# A nanobody against an Actinomycetota regulator of ribonuclease activity B domain-containing protein

Target sequence: MWLLDRLRKAPPAPAEADRLMLRQLESLGANLTRPRHVLHFLYFADETHARSAAQAIDRAGYEVTVSPPDDEAGPMWSVRAEATRVVDATTVDAFRSWFERVAAEHTGEYDGWEAAAQP

Starting nanobody, numbered sequentially rather than by an antibody scheme: QVQLVETGGGLVQAGGSLRLSCVASGGTVSILRMGWFRQAPGKERDFVAGIRRYSESTYYQDSVKGRFTISRDNAKNTVYLQMNSLKPEDTAVYYCKARIVYLLSGIEVEDVWGRGTLVTVSS

Backbone model:
């Protein structure tokens, strides 16, 4: 009984959440074959890990911002990566895999993405 | 423009419970993360609890751990603070603060504040 309550309140799996976000973009009028601005969010326990991850992300061609902890993030350093690219089911799967690996390699967490519906 | 509105404040006896809500409205937005803050009379505004969008990782001030629970309903663009085992020291105006993204433009706004809701805990 308590297990069913936990399952009802669990957030969707990352792949399901990504598909919902793509549908939301389309419902807002996005043509997913066209490049759009995309933001990626990562969190790290300290500045050293955040900046080492930021270097790897910058070398991959992103514009990267490193920020100290703010209240809502807890004691975590944040990294925001930005690019303009096609965002569809295939590219989302690819960049999620890549960011999750980079985050793990630098002892951090990938917290997802957002993309502009308008070009 | 996006607005945050807190509800659920009021007067409650020590040991009681309240549930605060924070609703984002006034645009097509996603709440990336949100926090609850409080300001007691004569004190500075203090962090209470925070939550992130996907992982739903939560963070709590030590004095509220085990008593307060933050949660979110993304379908309603709403974040909640369940406050149990309330103490007179919890008396304050409670504010929500959010970081949001406008979904059409992709523009991020870091510091959107609500107007606050008063919680009074009597002995």
């Amino acid at each position: 009984m308590w297990l069913l309550d936990r399952l009802r309140k669990a957030p969707p799996a990352p792949a399901e959440a990504d598909r919902l976000m793509l549908r939301q973009l389309e419902s807002l009028g996005a043509n997913l074959t066209r490049p759009r601005h995309v933001l990626h969010f990562l969190y790290f326990a300290d500045e050293t890990h955040a900046r080492s991850a930021a270097q790897a992300i910058d070398r991959a061609g992103y514009e990267v911002t490193v920020s100290p902890p703010d209240d809502e993030a807890g004691p975590m350093w944040s990294v925001r990566a930005e690019a303009t690219r096609v965002v569809d089911a295939t590219t989302v799967d690819a960049f999620r895999s890549w960011f999750e690996r980079v985050a793990a390699e630098h002892t951090g967490e990938y917290d997802g993405w957002e993309a502009a519906a308008q070009p | 423009q996006v607005q945050l509105v807190e509800t659920g404040g009021g007067l409650v006896q020590a040991g009681g419970s309240l549930r605060l809500s924070c609703v984002a409205s006034g645009g097509t937005v996603s709440i990336l993360r949100m926090g609850w803050f409080r300001q007691a009379p004569g004190k500075e505004r203090d962090f209470v609890a925070g939550i992130r969008r996907y992982s739903e990782s939560t963070y709590y001030q030590d004095s509220v751990k085990g008593r307060f629970t933050i949660s979110r309903d993304n379908a309603k663009n709403t974040v909640y603070l369940q406050m149990n085992s309330l103490k007179p020291e919890d008396t304050a105006v409670y504010y929500c603060k959010a970081r949001i993204v406008y979904l059409l433009s992709g523009i991020e706004v870091e510091d959107v504040w609500g107007r606050g809701t008063l919680v009074t805990v009597s002995s």

All structures and outcomes here were computed, not measured, with each effect judged from a predicted interface.

## The first two loops

The G35Y+E108R variant showed greatly reduced predicted binding relative to the starting design, which remained the reference. Binder Glu108 had formed a salt bridge with target Arg80, whereas arginine found no stable partner, plausibly because the charges now matched. Tyr35 pressed against target Glu72, which glycine had only grazed, and binder Arg33 lost its hold on target Asp70 and Glu72.

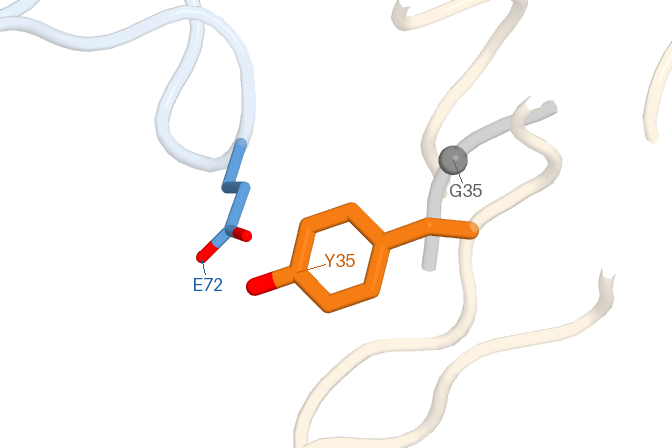
G35Y is shown near target Glu72, with the old side chain gray, the new one orange and target residues blue. These views use one predicted model apiece and draw its polar contacts as dashes; only those that persist from model to model count as bonds in the text.

S30Q+G35P probably meant a loss in predicted affinity. Binder Ser30 had hydrogen-bonded to target Glu114, but the longer glutamine only brushed it, and binder Arg53 lost its salt bridge to the same residue. Pro35 added little contact. A short polar side chain may fit best beside Glu114, although proline could also have strained the loop.

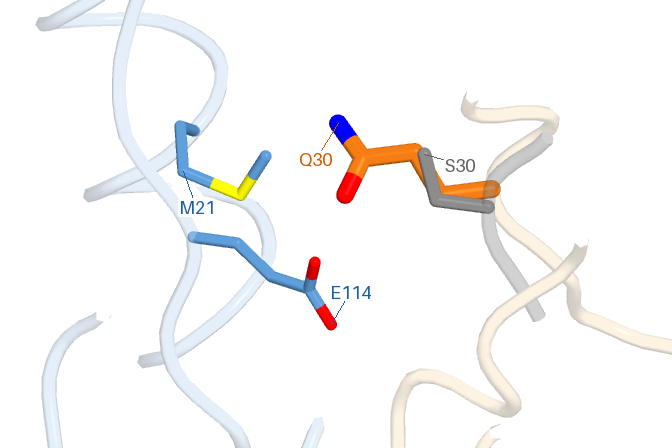
S30Q is shown with target Met21 and Glu114.

For R52S+Y54F, the predicted effect on binding was unfavorable. Binder Arg52 had rested against target Tyr43 and paired with Glu109; serine offered only a hydrogen bond to Glu109. Phe54 kept tyrosine's contacts with target Met21 and Gly112, reached Ala17 and made a backbone hydrogen bond to Asp111. The binder shifted, and these additions apparently did not compensate.

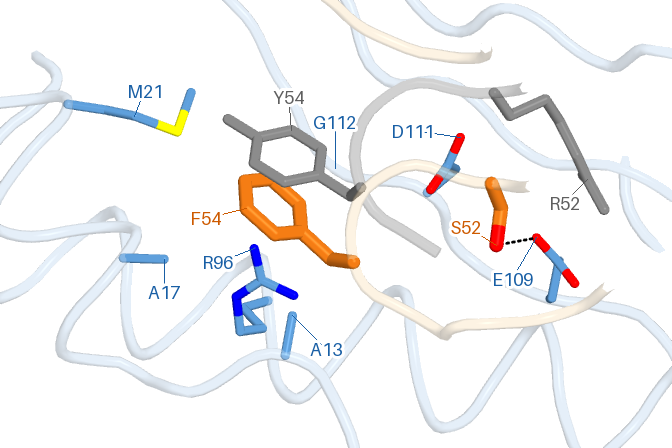
R52S+Y54F is shown with target residues including Ala17, Met21, Glu109, Asp111 and Gly112.

## CDR3 and the surrounding surface

Taken together, Y59I+V101L+L103V appeared to disfavor binding in the model. The broad ring of binder Tyr59 had covered the target loop from Ala73 to Met76, which isoleucine scarcely reached. Leu101 added contact with target Phe41, while Val103 kept the backbone bond to Ala117 but traded Leu28 for Glu114. The binder moved, and the lost nonpolar coverage may have outweighed the gains.

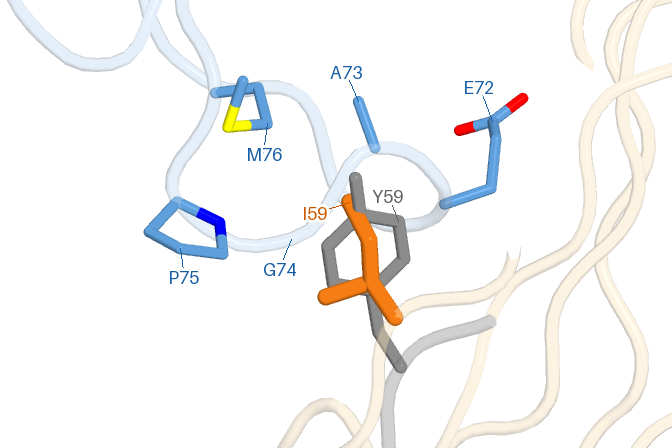
Y59I is shown beside target residues Glu72 through Met76.

With G50Y+K97Y+L104I, the binder was predicted to rank far below the reference. No reliable bound arrangement emerged, so the new contacts could not be read. In the reference, binder Gly50 lay near target Glu72, Lys97 formed a salt bridge with it, and Leu104 touched target Leu28 and Gln118. The tyrosines may have crowded Glu72 while removing a complementary charge.

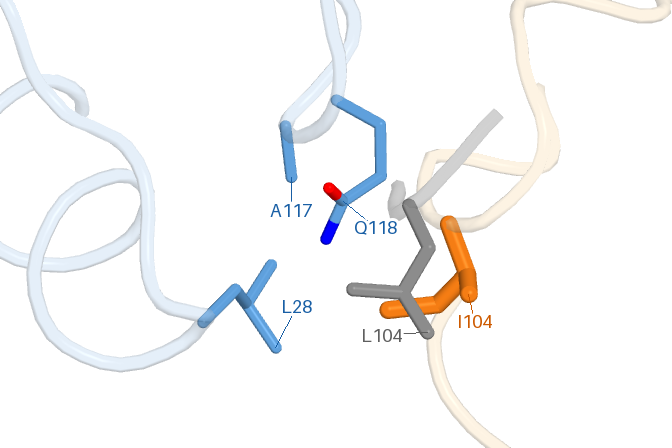
L104I is shown with target Leu28, Ala117 and Gln118.

The G50Y+L104K variant showed reduced predicted binding. Tyr50 met target Ala73 and Pro75, but binder Arg33 lost its contacts with target Tyr43 and Glu72. Lys104 preserved the backbone bonds to target Ala117 and Gln118 while giving up nonpolar Leu28. Since this complex remained well defined, G50Y alone seemed insufficient to explain the preceding result.

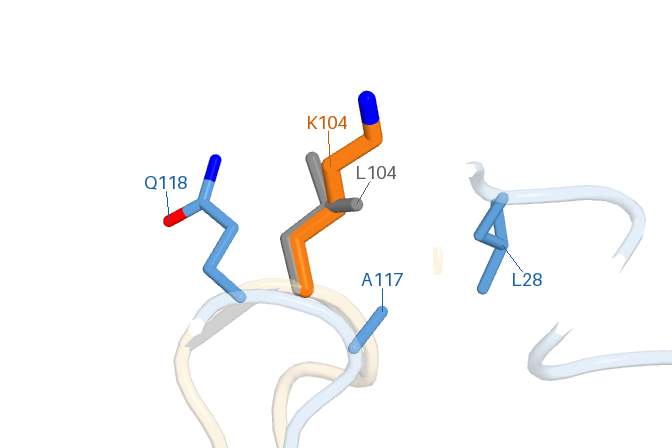
L104K is shown with target Leu28, Ala117 and Gln118.

My reading of R99N+V101T+L103F was a probable loss in modelled affinity. Neutral Asn99 gave up arginine's salt bridge to target Asp70, and Thr101 only skimmed target Glu114, where valine had sat closely. Phe103 retained leucine's contacts and added target Met21, but that extra nonpolar surface apparently did not cover the losses.

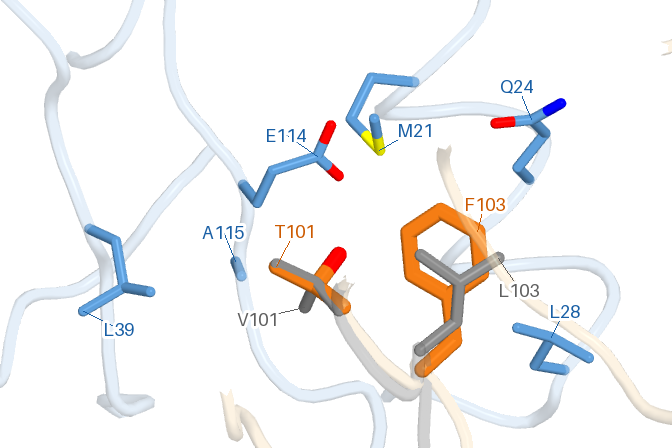
V101T+L103F is shown with target residues including Met21, Leu28, Leu39 and Glu114.

S30P+A98V was strongly unfavorable in the prediction, which could not place the binder with confidence. Proline removed the hydroxyl through which binder Ser30 had bonded to target Glu114, and would restrict the backbone. Binder Ala98 had no consistent target contact, so any harm from valine may have come through the nanobody's own packing.

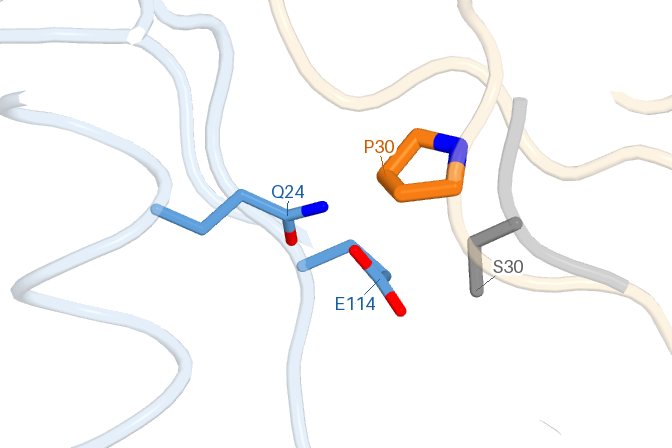
S30P, laid onto the earlier design's pose, is shown with target Gln24 and Glu114.

## The CDR2 turn and target Glu114

As a pair, R53K+Y54H appeared to favor binding in the model, and this variant became the reference. Lys53 preserved arginine's salt bridge to target Glu114. His54 kept tyrosine's contacts with target Met21 and Gly112, added Asp111, and hydrogen-bonded to Glu114 and the Trp113 backbone. A smaller polar side chain plausibly suited this acidic stretch, although neither edit was tested alone.

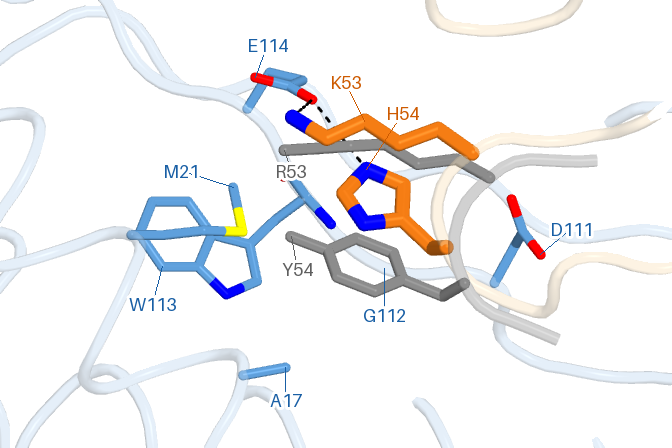
R53K+Y54H is shown with target Ala17, Met21 and Asp111 through Glu114.

With S30Y+L32G+R52Q, the binder was expected to rank far below the new reference, and its position on the target was uncertain. The edits replaced the serine that had bonded to target Glu114, the leucine against target Phe41 and Glu114, and the arginine against target Tyr43. Disturbing these neighboring supports together may have left too little to seat the loops.

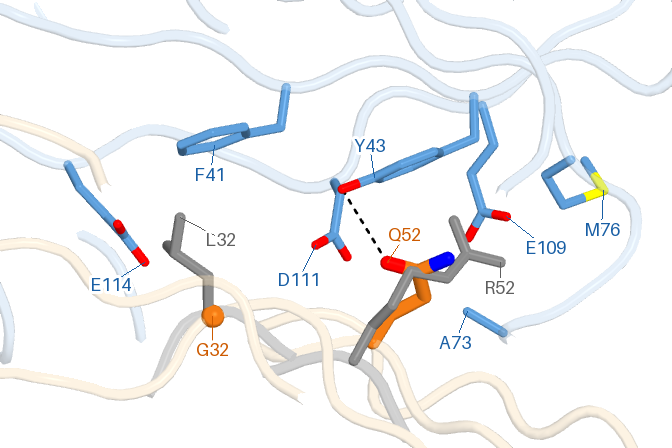
L32G+R52Q is shown with target residues including Phe41, Tyr43, Glu109 and Glu114.

## The charged patch around target Glu72

The K97N+S105H+E108D variant showed sharply reduced predicted binding, and the binder shifted. Asn97 lost lysine's salt bridge to target Glu72. Asp108 kept its negative charge but no longer engaged target Arg80, perhaps being too short. His105 found no lasting partner where serine had lightly met target Ala116 and Gln118. The lost charge pairing was a plausible cause.

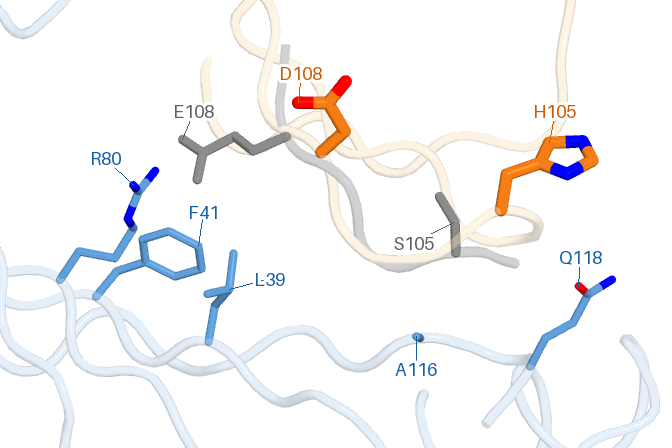
S105H+E108D is shown with target residues including Arg80, Ala116 and Gln118.

L32I+G35K probably brought a loss in computed affinity. Ile32 met target Phe41 and Glu114 just as leucine had. Lys35 formed a new salt bridge to target Asp70, but binder Arg33 lost contact with target Tyr43, Glu72 and Ala73. As with tyrosine and proline earlier, replacing Gly35 coincided with rearrangement around Arg33, suggesting little room there even for a complementary charge.

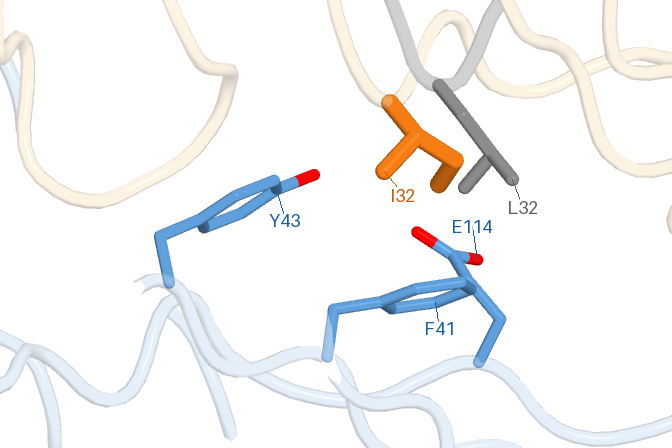
L32I is shown with target Phe41, Tyr43 and Glu114.

For M34P+R99T, the predicted effect was strongly unfavorable. Binder Met34 and Arg99 had only marginal contacts in this reference, with target Glu72 and Asp70 respectively, and neither replacement engaged the target. Such small direct losses did not explain the result. Proline may have distorted the strand beside binder Arg33, whose hydrogen bond to target Tyr43 disappeared.

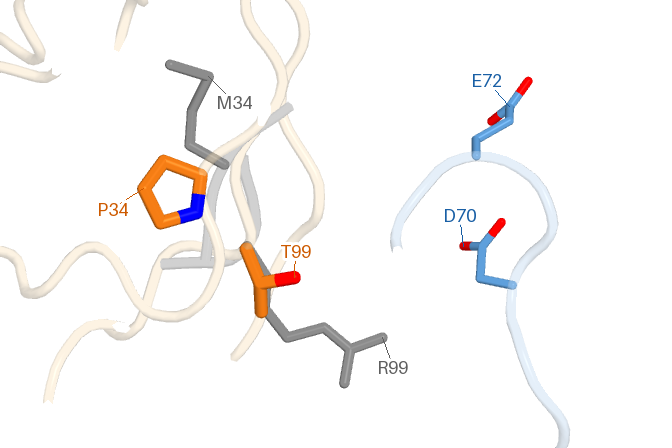
M34P+R99T is shown with target Asp70 and Glu72.

## The loops against the target's strands

Taken as a set, L32I+S55G+I107A appeared to favor binding in the model and was carried forward as the reference. Ile32 again preserved leucine's contacts, while Gly55 surrendered serine's hydrogen bonds to target Asp111. Ala107 settled against target His37 and Ala116, where isoleucine had made no lasting contact, and binder Gly106 gained a backbone bond to His37.

The smaller residue may have let CDR3 approach more closely, though no edit was isolated. Binder Leu104 lost its backbone bonds to target Ala117 and Gln118, and binder Glu108 its salt bridge to target Arg80, so those interactions seemed replaceable.

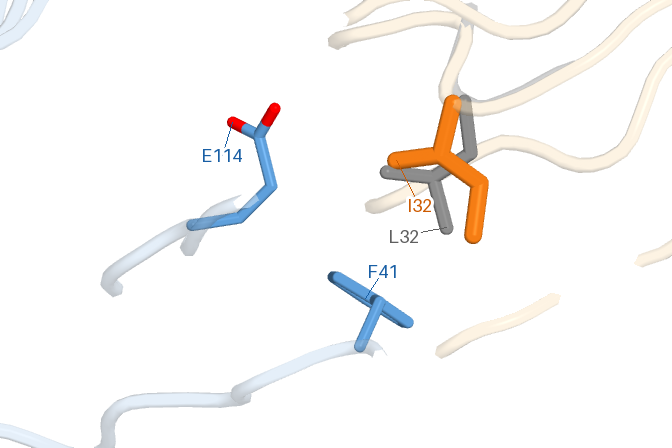
L32I is shown with target Phe41 and Glu114.

With R33I+L103I, the binder was predicted to rank alongside the reference, which was retained. Ile33 lay against target Glu72 and Ala73 but lacked arginine's hydrogen bond to Tyr43 and salt bridge to Asp70. Ile103 reproduced leucine's contacts with target Leu28 and Ala117, and binder Leu104 regained its backbone bonds. Either Arg33's polar contacts mattered less than they appeared to, or other changes offset their loss.

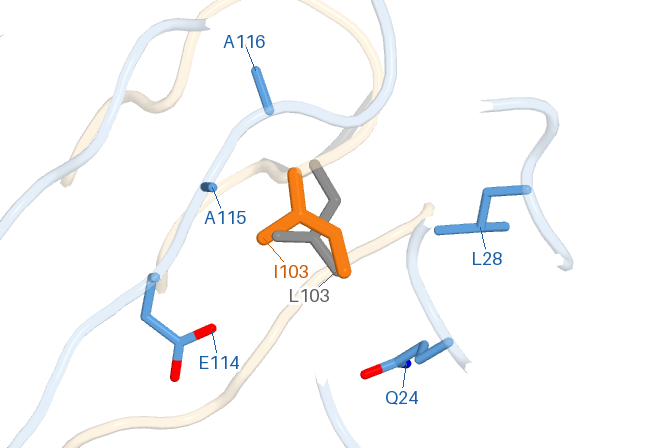
L103I is shown with target Gln24, Leu28, Glu114, Ala115 and Ala116.

The M34A+H54S variant showed improved predicted binding and became the reference. Ala34, like methionine, only grazed target Glu72. His54 had by then been lying against target Met21, Asp111 and Gly112 without its earlier hydrogen bonds; Ser54 hydrogen-bonded to Asp111. Binder Lys53 gained contacts with target Met21 and Trp113 and a backbone bond to Asp111. Removing the ring may have made room for that lysine, though M34A could also have contributed.

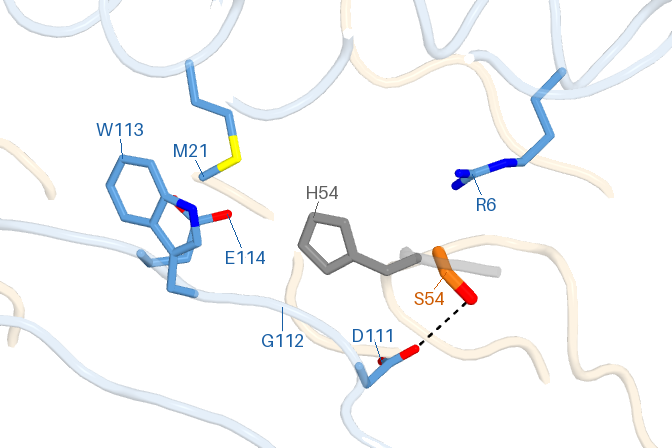
H54S is shown with target Arg6, Met21 and Asp111 through Glu114.

I read I32M+G55D as a probable large loss in predicted affinity, and the reference stood. Met32 kept isoleucine's contact with target Phe41 and added Glu114. Asp55 placed a negative charge close to target Glu109 and Asp111, where glycine had made no contact, and binder Lys53 lost its hold on target Met21 and Trp113. Charge repulsion was the likeliest explanation, although methionine was not tested separately.

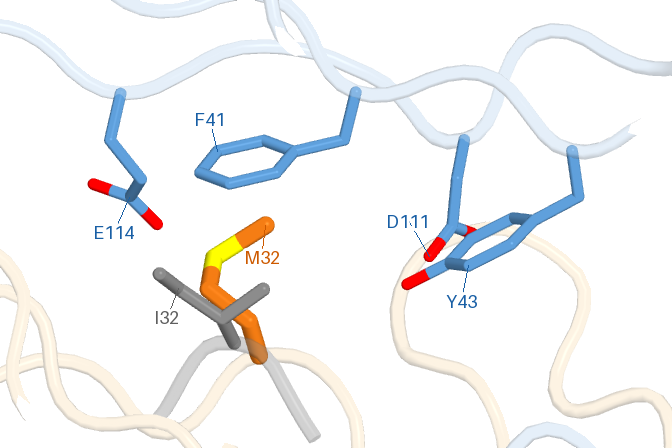
I32M is shown with target Phe41, Tyr43, Asp111 and Glu114.

## The assembled interface

The best design carried L32I+M34A+R53K+Y54S+S55G+I107A. It was predicted to bind far better than the starting nanobody, with a confidently modelled interface.

Final sequence: QVQLVETGGGLVQAGGSLRLSCVASGGTVSIIRAGWFRQAPGKERDFVAGIRKSGESTYYQDSVKGRFTISRDNAKNTVYLQMNSLKPEDTAVYYCKARIVYLLSGAEVEDVWGRGTLVTVSS

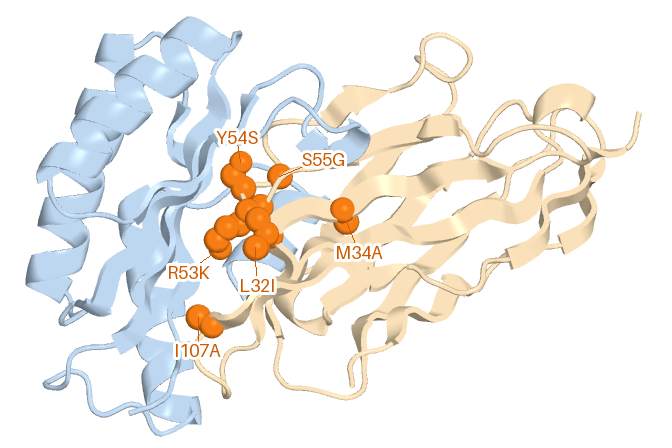
The final complex is shown with the target pale blue, the binder pale orange and side chains that differ from the start as orange spheres.

The predictions favored positive binder residues facing the target's acidic surface: Lys97 at Glu72, Arg99 at Asp70, Arg52 at Glu109 and Lys53 at Glu114. Binder Arg33 also paired with target Asp70, but isoleucine was tolerated there alongside L103I. Short hydroxyl side chains suited binder positions 30 and 54, bonding to target Glu114 and Asp111 respectively.

Nonpolar contacts completed the fit. The favored designs had leucine or isoleucine at binder position 32 against target Phe41, and at 103 against target Leu28, where the binder backbone also bonded to target Ala117. They kept binder Val101 beside target Glu114 and the ring of binder Tyr59 over the target's Ala73 to Pro75 loop. Small residues at binder positions 34, 55 and 107 accompanied predicted gains, with Ala107 close against target His37 and Ala116.

The predictions argued against an acidic residue at binder position 55, bulk in place of Gly35 or Gly50, proline at 30, 34 or 35, and removal of the positive charges at 52, 97 and 99. Because every variant combined edits, these preferences remained inferences about individual positions.